# Substitutions in a nanobody against a Micromonosporaceae carrier domain-containing protein

The target was a carrier domain-containing protein from Micromonosporaceae.

Target sequence: MPRKGYRETTMDILGELAGLLRDVTGEDERWAAAVTPESRLEDDLRLESVEVAALGEALRERYGVDLPAHLAALDLDELVDLTVGDLARLVTA

Starting nanobody, numbered sequentially along the chain: QLQLVESGGGLVQAGGSMRLSCAASRNTDLSPAGWHRQAPGKQRELVAKIRDTSTAYADSVKGRFTISRDNTKNTVYLQMNSLKVEDTAVYYCAAYIVSTGLVYWGQGTQVTVSS

The predicted pose of the binder on its target:
Amino acid sequence: MPRKGYRETTMDILGELAGLLRDVTGEDERWAAAVTPESRLEDDLRLESVEVAALGEALRERYGVDLPAHLAALDLDELVDLTVGDLARLVTA
Amino acid sequence: QLQLVESGGGLVQAGGSMRLSCAASRNTDLSPAGWHRQAPGKQRELVAKIRDTSTAYADSVKGRFTISRDNTKNTVYLQMNSLKVEDTAVYYCAAYIVSTGLVYWGQGTQVTVSS
Repeated sequence: MPRKGYRETTMDILGELAGLLRDVTGEDERWAAAVTPESRLEDDLRLESVEVAALGEALRERYGVDLPAHLAALDLDELVDLTVGDLARLVTA
Repeated sequence: QLQLVESGGGLVQAGGSMRLSCAASRNTDLSPAGWHRQAPGKQRELVAKIRDTSTAYADSVKGRFTISRDNTKNTVYLQMNSLKVEDTAVYYCAAYIVSTGLVYWGQGTQVTVSS
């Protein structure tokens, strides 16, 4: 009998991130289902400031990640091109 | 609302120089910040970026363009020398604003280089 996964996988993390994004934006399930690892935070998701703050708090609480500090260390092109997949890698690092 | 305002664009002859400015509408750090450009029918491309004192440039503009920042004026500059017709584009400044956690974009300024 195969065991349910006992370690986190990239797909588990992406599903969790899409759920957090839905929670902080107040969007519906169809919106959340369209989130992919290639979704860009800037060009595709277009979060408002309060949503970025709420996301940062959720990431800190769930994964111990300091999103504001991470974003401040990126160069401009990295910020513009930042994806949900990049967030998944951040929280598993 | 925080706005980034570009100025300094216009028409210039090939070989000429032009300086673009990008000022925040209120006091805030503009780091990281930079300039992108978009020519008609082309994708937007990074031209220059700056974070603290570290700078980097697209290969097509290295040696001709210089990005700089004046922290006391909350302003980022792009000095453009030895301009070529292929530098013709709308230039957009962008900056990450720590207090909001967002990237902001200016409205764009047209630079036209004539032969």

All structures and binding outcomes reported here were computed, and none was measured experimentally.

## 1. Tyr96 to Ile

After the substitution of Tyr96 to Ile, the binder was predicted to bind far more loosely. In the starting design, this CDR3 tyrosine rested against target Leu71 and Leu79. The mutant could not be placed reliably on the target, suggesting that isoleucine was a poor replacement for the ring.

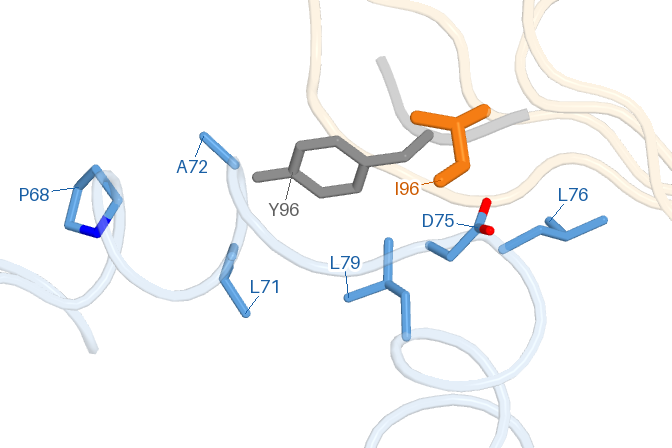
Tyr96 to Ile, with the old side chain in gray, the new one in orange, and target residues, including Leu71 and Leu79, in blue. These views use one predicted model apiece and draw its polar contacts as dashes; the text follows the consensus of the predictions, so the two can differ.

## 2. Arg51 to Leu and Tyr96 to Met

Changing Arg51 to Leu and Tyr96 to Met sharply lowered predicted affinity. The pair removed both the aromatic ring and a CDR2 salt bridge to target Asp75. No dependable binding arrangement emerged, and the two effects could not be separated.

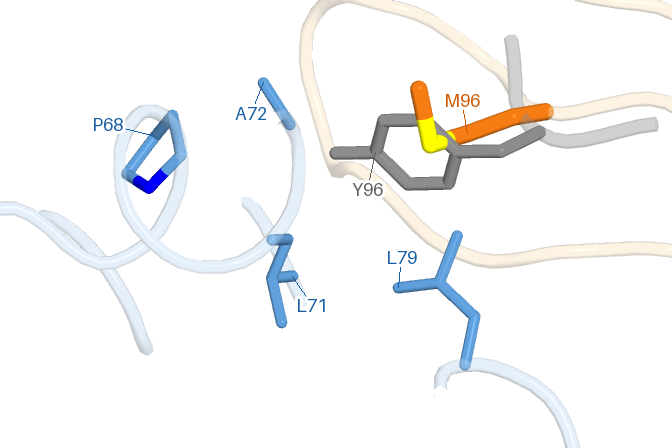
Tyr96 to Met beside target Pro68, Leu71, Ala72 and Leu79.

## 3. Val103 to Ile

Val103 to Ile appeared to leave modelled affinity much higher. In CDR3, valine had contacted target Leu79, whereas isoleucine also reached Glu42 and Val80. Its additional carbon probably filled space beside this largely nonpolar surface. The mutant replaced the starting design as the incumbent.

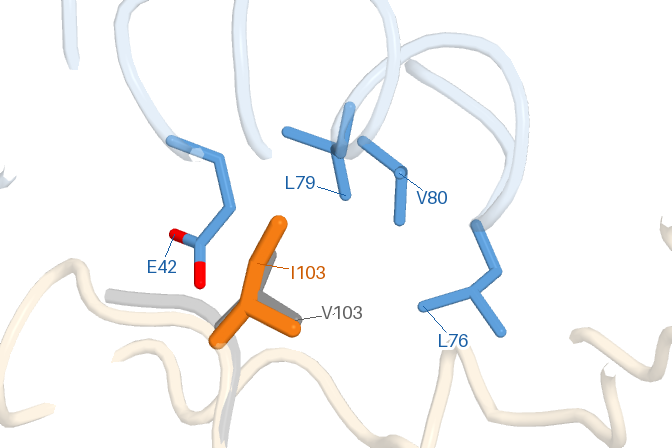
Val103 to Ile beside target Glu42, Leu76, Leu79 and Val80.

## 4. Arg51 to Tyr and Leu102 to Ile

With Arg51 changed to Tyr and Leu102 to Ile, the binder was expected to bind far more weakly than the incumbent. Arg51 had paired with target Asp75, and Leu102 in CDR3 had lain against target Ser49. Lost charge or altered branching could have been responsible, but the mutant's placement was too uncertain to tell.

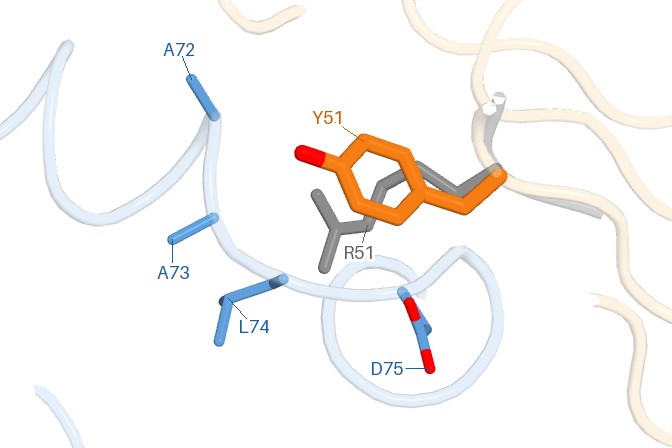
Arg51 to Tyr, overlaid on the earlier design's pose, near target Ala72 through Asp75.

## 5. Ile103 to Phe

Ile103 to Phe greatly reduced computed affinity. Isoleucine had fitted against target Glu42, Leu79 and Val80, while phenylalanine yielded no trustworthy complex. The site seemed to suit a side chain slightly larger than valine, but not a bulky, rigid ring.

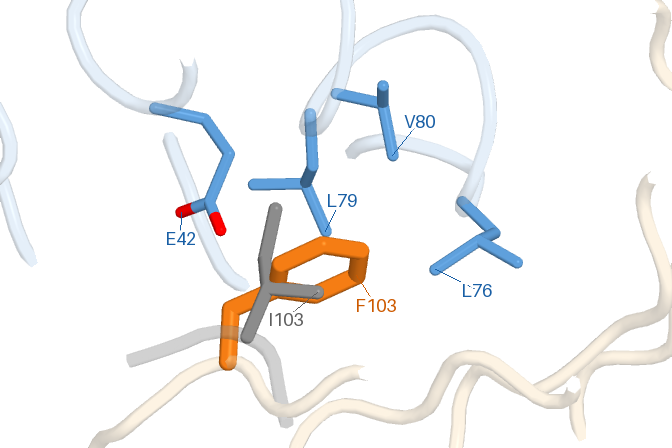
Ile103 to Phe, overlaid on the earlier design's pose, near target Glu42, Leu79 and Val80.

## 6. Arg51 to Leu and Tyr96 to Phe

Arg51 to Leu with Tyr96 to Phe left predicted affinity much lower. Phe96 preserved the packing against target Leu71 and Leu79. Leu51, however, gave up the salt bridge and only grazed target Ala73, Leu74 and Asp75. The contacts thus pointed to position 51, although its effect was not isolated.

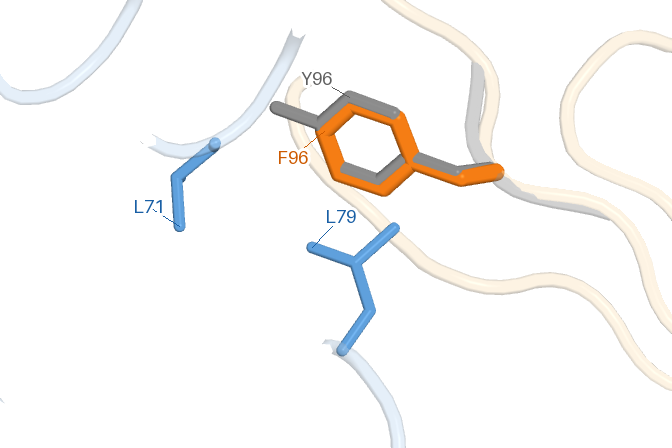
Tyr96 to Phe beside target Leu71 and Leu79.

## 7. Lys49 to Asn

After Lys49 was changed to Asn, modelled binding was far looser. This CDR2 lysine had formed salt bridges with target Asp75 and Asp77, whereas the shorter, neutral asparagine made no lasting contact. The acidic pair apparently favored a long, positively charged partner.

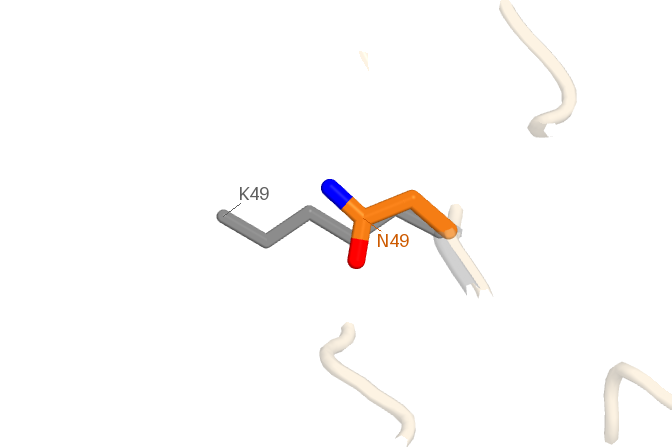
Lys49 to Asn, with the old binder overlaid on the new pose and no target residue near enough to draw.

## 8. Arg51 to Lys and Ile97 to Asp

Changing Arg51 to Lys and Ile97 to Asp raised predicted affinity. In place of arginine's salt bridge, Lys51 lay against target Asp75 and hydrogen-bonded to the backbone of Ala72, Ala73 and Leu74. Its compact ammonium group may have suited carbonyls exposed at the end of that helix. Position 97 in CDR3 had no persistent target contact before or after, though an indirect contribution remained possible. Both substitutions entered the incumbent.

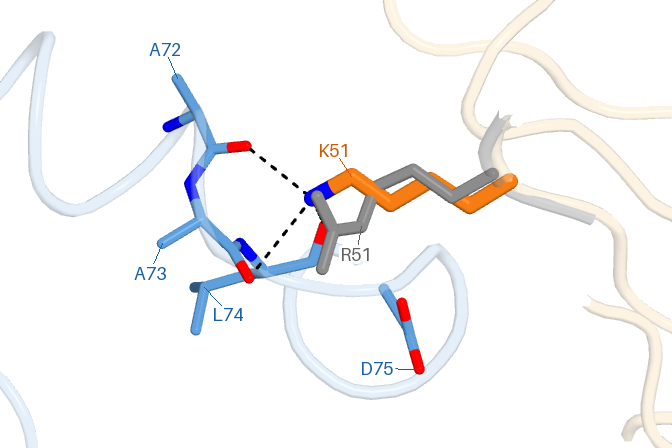
Arg51 to Lys beside target Ala72, Ala73, Leu74 and Asp75.

## 9. Ala95 to Leu and Leu102 to Trp

Ala95 to Leu with Leu102 to Trp appeared to leave computed affinity lower. Position 95 in CDR3 only brushed target Leu76 in either form. Leu102 had touched target Glu48 and Ser49. Trp102 spread across target Leu41, Glu42, Ser49, Val52, Leu71 and Leu82, with hydrogen bonds to Glu42 and the Leu47 backbone.

Binder Tyr96 and Tyr104 also gained contacts, but Thr100 lost its backbone hydrogen bond to target Ser49, and Ile103 lost contact with target Glu42. The added bulk may have displaced CDR3 from a more favorable fit.

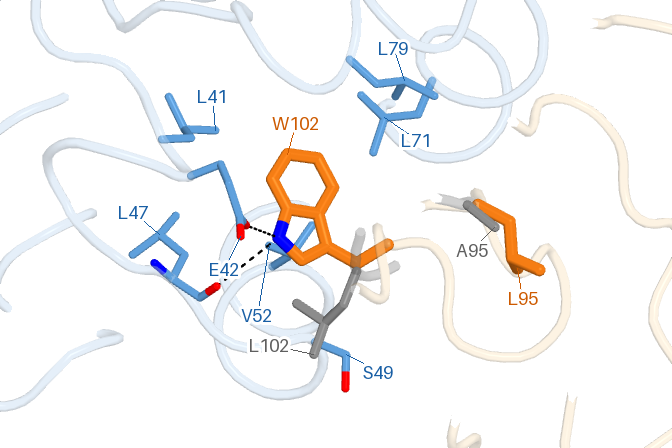
Leu102 to Trp and Ala95 to Leu, with target residues including Glu42, Leu47, Ser49 and Val52.

## 10. Tyr96 to Phe and Ser99 to Asp

After Tyr96 was changed to Phe and Ser99 to Asp, the binder was predicted to bind about as before. Phe96 kept tyrosine's contact with target Leu79 and added Leu71, while neither residue at CDR3 position 99 engaged the target consistently. The tyrosine hydroxyl therefore seemed dispensable, further implicating Leu51 in mutant 6. The incumbent was retained.

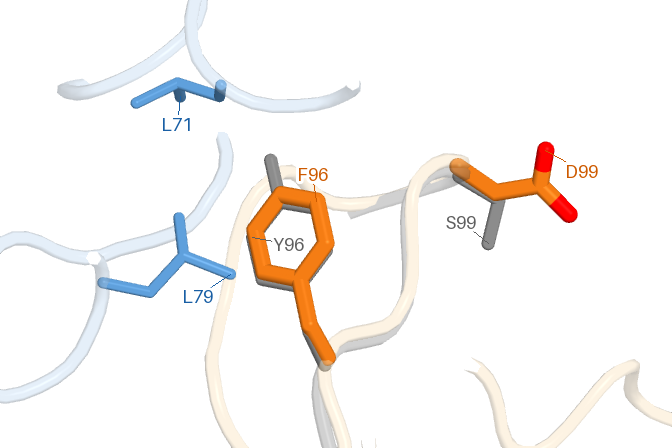
Tyr96 to Phe and Ser99 to Asp, with target Leu71 and Leu79.

## 11. Lys49 to His and Leu102 to Ser

Changing Lys49 to His and Leu102 to Ser steeply lowered modelled affinity. Histidine, which is usually uncharged, touched target Asp75 and Leu76 but formed no salt bridges. Ser102 stayed against target Ser49 but lost Glu48. Binder Lys51 gained packing against target Leu74, and the hydrogen bond from binder Thr100 disappeared. As in mutant 7, lost charge pairing plausibly contributed.

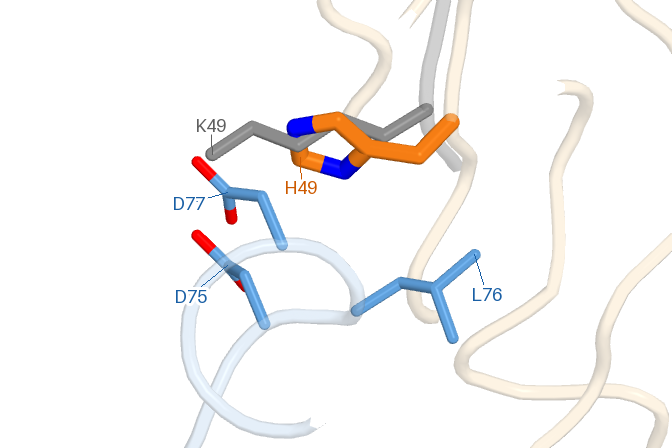
Lys49 to His beside target Asp75, Leu76 and Asp77.

## 12. Ala94 to Leu

Ala94 to Leu left expected affinity lower. Both residues, at the base of CDR3, contacted target Leu76. In the mutant, binder Lys49 also reached Leu76, but framework His36 no longer did, and Pro32 in CDR1 lost target Asp75. The larger side chain probably disturbed the close packing of its neighbors.

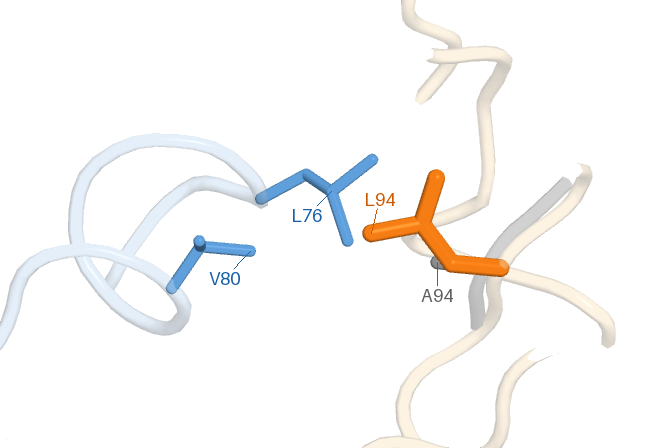
Ala94 to Leu beside target Leu76 and Val80.

## 13. Lys49 to Ser and Lys51 to His

With Lys49 changed to Ser and Lys51 to His, the binder was predicted to bind more loosely. Ser49 touched target Leu76 and forfeited the salt bridges. His51 kept hydrogen bonds to the target backbone at Ala72 and Leu74 and added one to Asp75. Binder Tyr96 gained contacts with target Pro68, Leu71 and Ala72, while binder Thr100 lost its hydrogen bond. The gains apparently did not offset the losses.

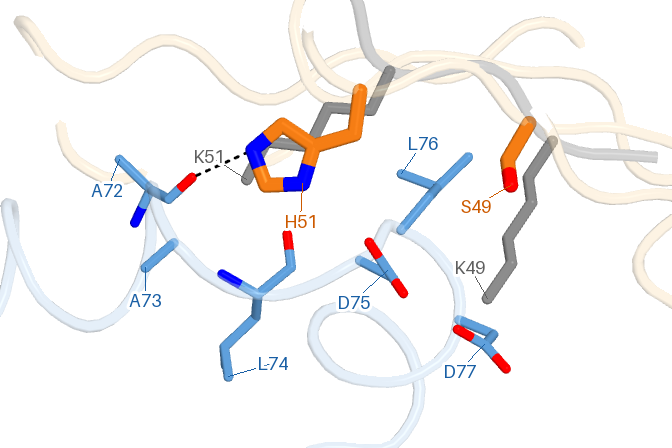
Lys51 to His and Lys49 to Ser along target Ala72 through Asp77.

## 14. Ala33 to Met and Ala56 to Gly

Changing Ala33 to Met and Ala56 to Gly increased computed affinity. Position 33 in CDR1 only skimmed target Leu76 before and after, and position 56 in CDR2 made no stable contact in either form. Binder Lys49 gained packing against target Leu76, but the contacts did not clearly explain the improvement. The mutant became the incumbent.

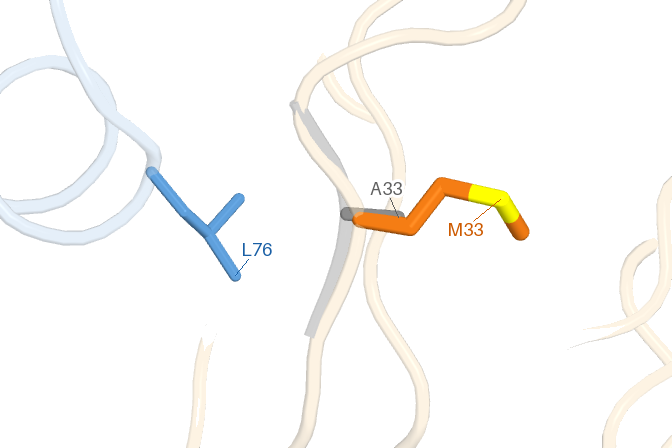
Ala33 to Met near target Leu76.

## 15. Lys51 to Asn and Ile103 to Phe

Lys51 to Asn with Ile103 to Phe appeared to leave predicted affinity far lower. Asn51 exchanged lysine's bonds to the target backbone for a hydrogen bond to Asp75. Phe103 retained target Leu79 and Val80, traded Glu42 for Leu76, and bonded through its backbone to target Ser49, which binder Thr100 no longer did. The result was consistent with a poorly fitting ring, as in mutant 5, although Asn51 may have contributed.

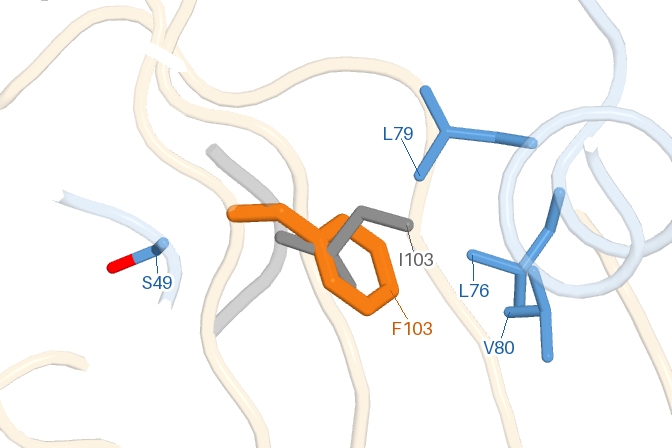
Ile103 to Phe, with the old binder overlaid on the new pose, near target Ser49, Leu76, Leu79 and Val80.

## 16. Lys49 to Glu and Lys51 to Arg

After Lys49 was changed to Glu and Lys51 to Arg, modelled binding was weaker. Glu49 lost the salt bridges and brought a negative charge close to target Asp75, although its hydrogen bond to the target Leu76 backbone may have softened the penalty. Arg51 still bonded to the target backbone at Ala72 and Leu74, but not at Ala73.

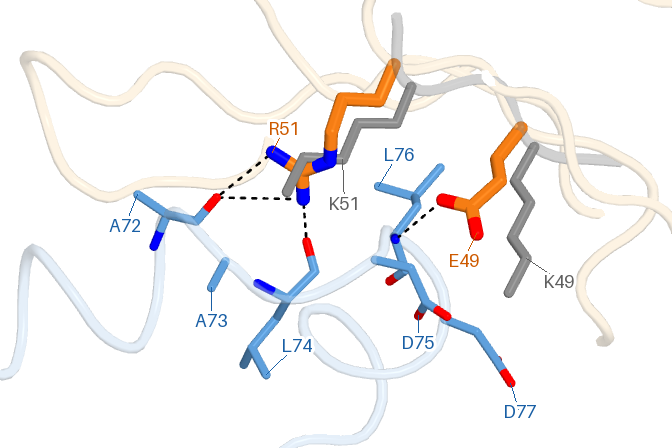
Lys49 to Glu and Lys51 to Arg along target Ala72 through Asp77.

## Final design and target preferences

Mutant 14 was the best design and was predicted to bind far more tightly than the starting nanobody. It carried Ala33 to Met, Arg51 to Lys, Ala56 to Gly, Ile97 to Asp and Val103 to Ile, and its interface was modelled with confidence.

Final sequence: QLQLVESGGGLVQAGGSMRLSCAASRNTDLSPMGWHRQAPGKQRELVAKIKDTSTGYADSVKGRFTISRDNTKNTVYLQMNSLKVEDTAVYYCAAYDVSTGLIYWGQGTQVTVSS

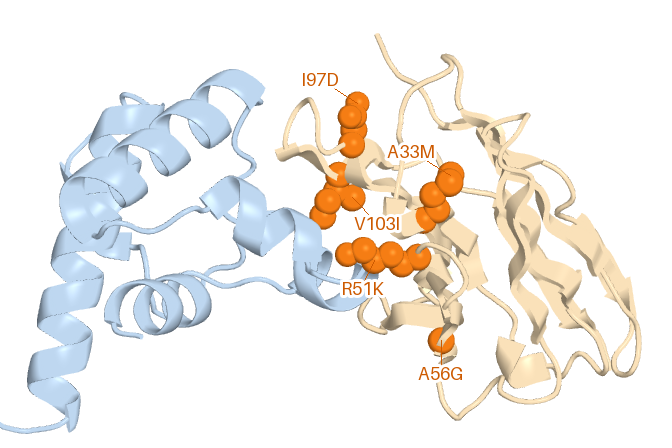
The final complex, with the target in pale blue, the binder in pale orange and the substituted side chains as orange spheres.

The predictions favored a binder that met the target's acidic residues with positive charge and covered its Leu76, Leu79 and Val80 with closely fitting side chains. Lysine was preferred at binder position 49, opposite target Asp75 and Asp77. It also seemed best at position 51, against the target backbone from Ala72 to Leu74, although that position was never varied alone. The nonpolar patch favored a small residue at binder position 94, an aromatic ring at 96 and isoleucine at 103.

Binder Pro32, His36 and Trp105 completed that packing. Binder Arg44 paired with target Asp43, Leu46 lay against target Asp77, and Thr100 and Leu102 met target Ser49. The individual value of binder Met33, Gly56 and Asp97 remained unresolved.

The predictions disfavored neutral or acidic residues at binder position 49, loss of the ring at 96, and added bulk in the form of Leu94 or Phe103. Every mutant that replaced Leu102 or lost the Thr100 hydrogen bond also had lower predicted affinity, though each carried a pair of substitutions. Extra contacts were generally not favored when they displaced established ones.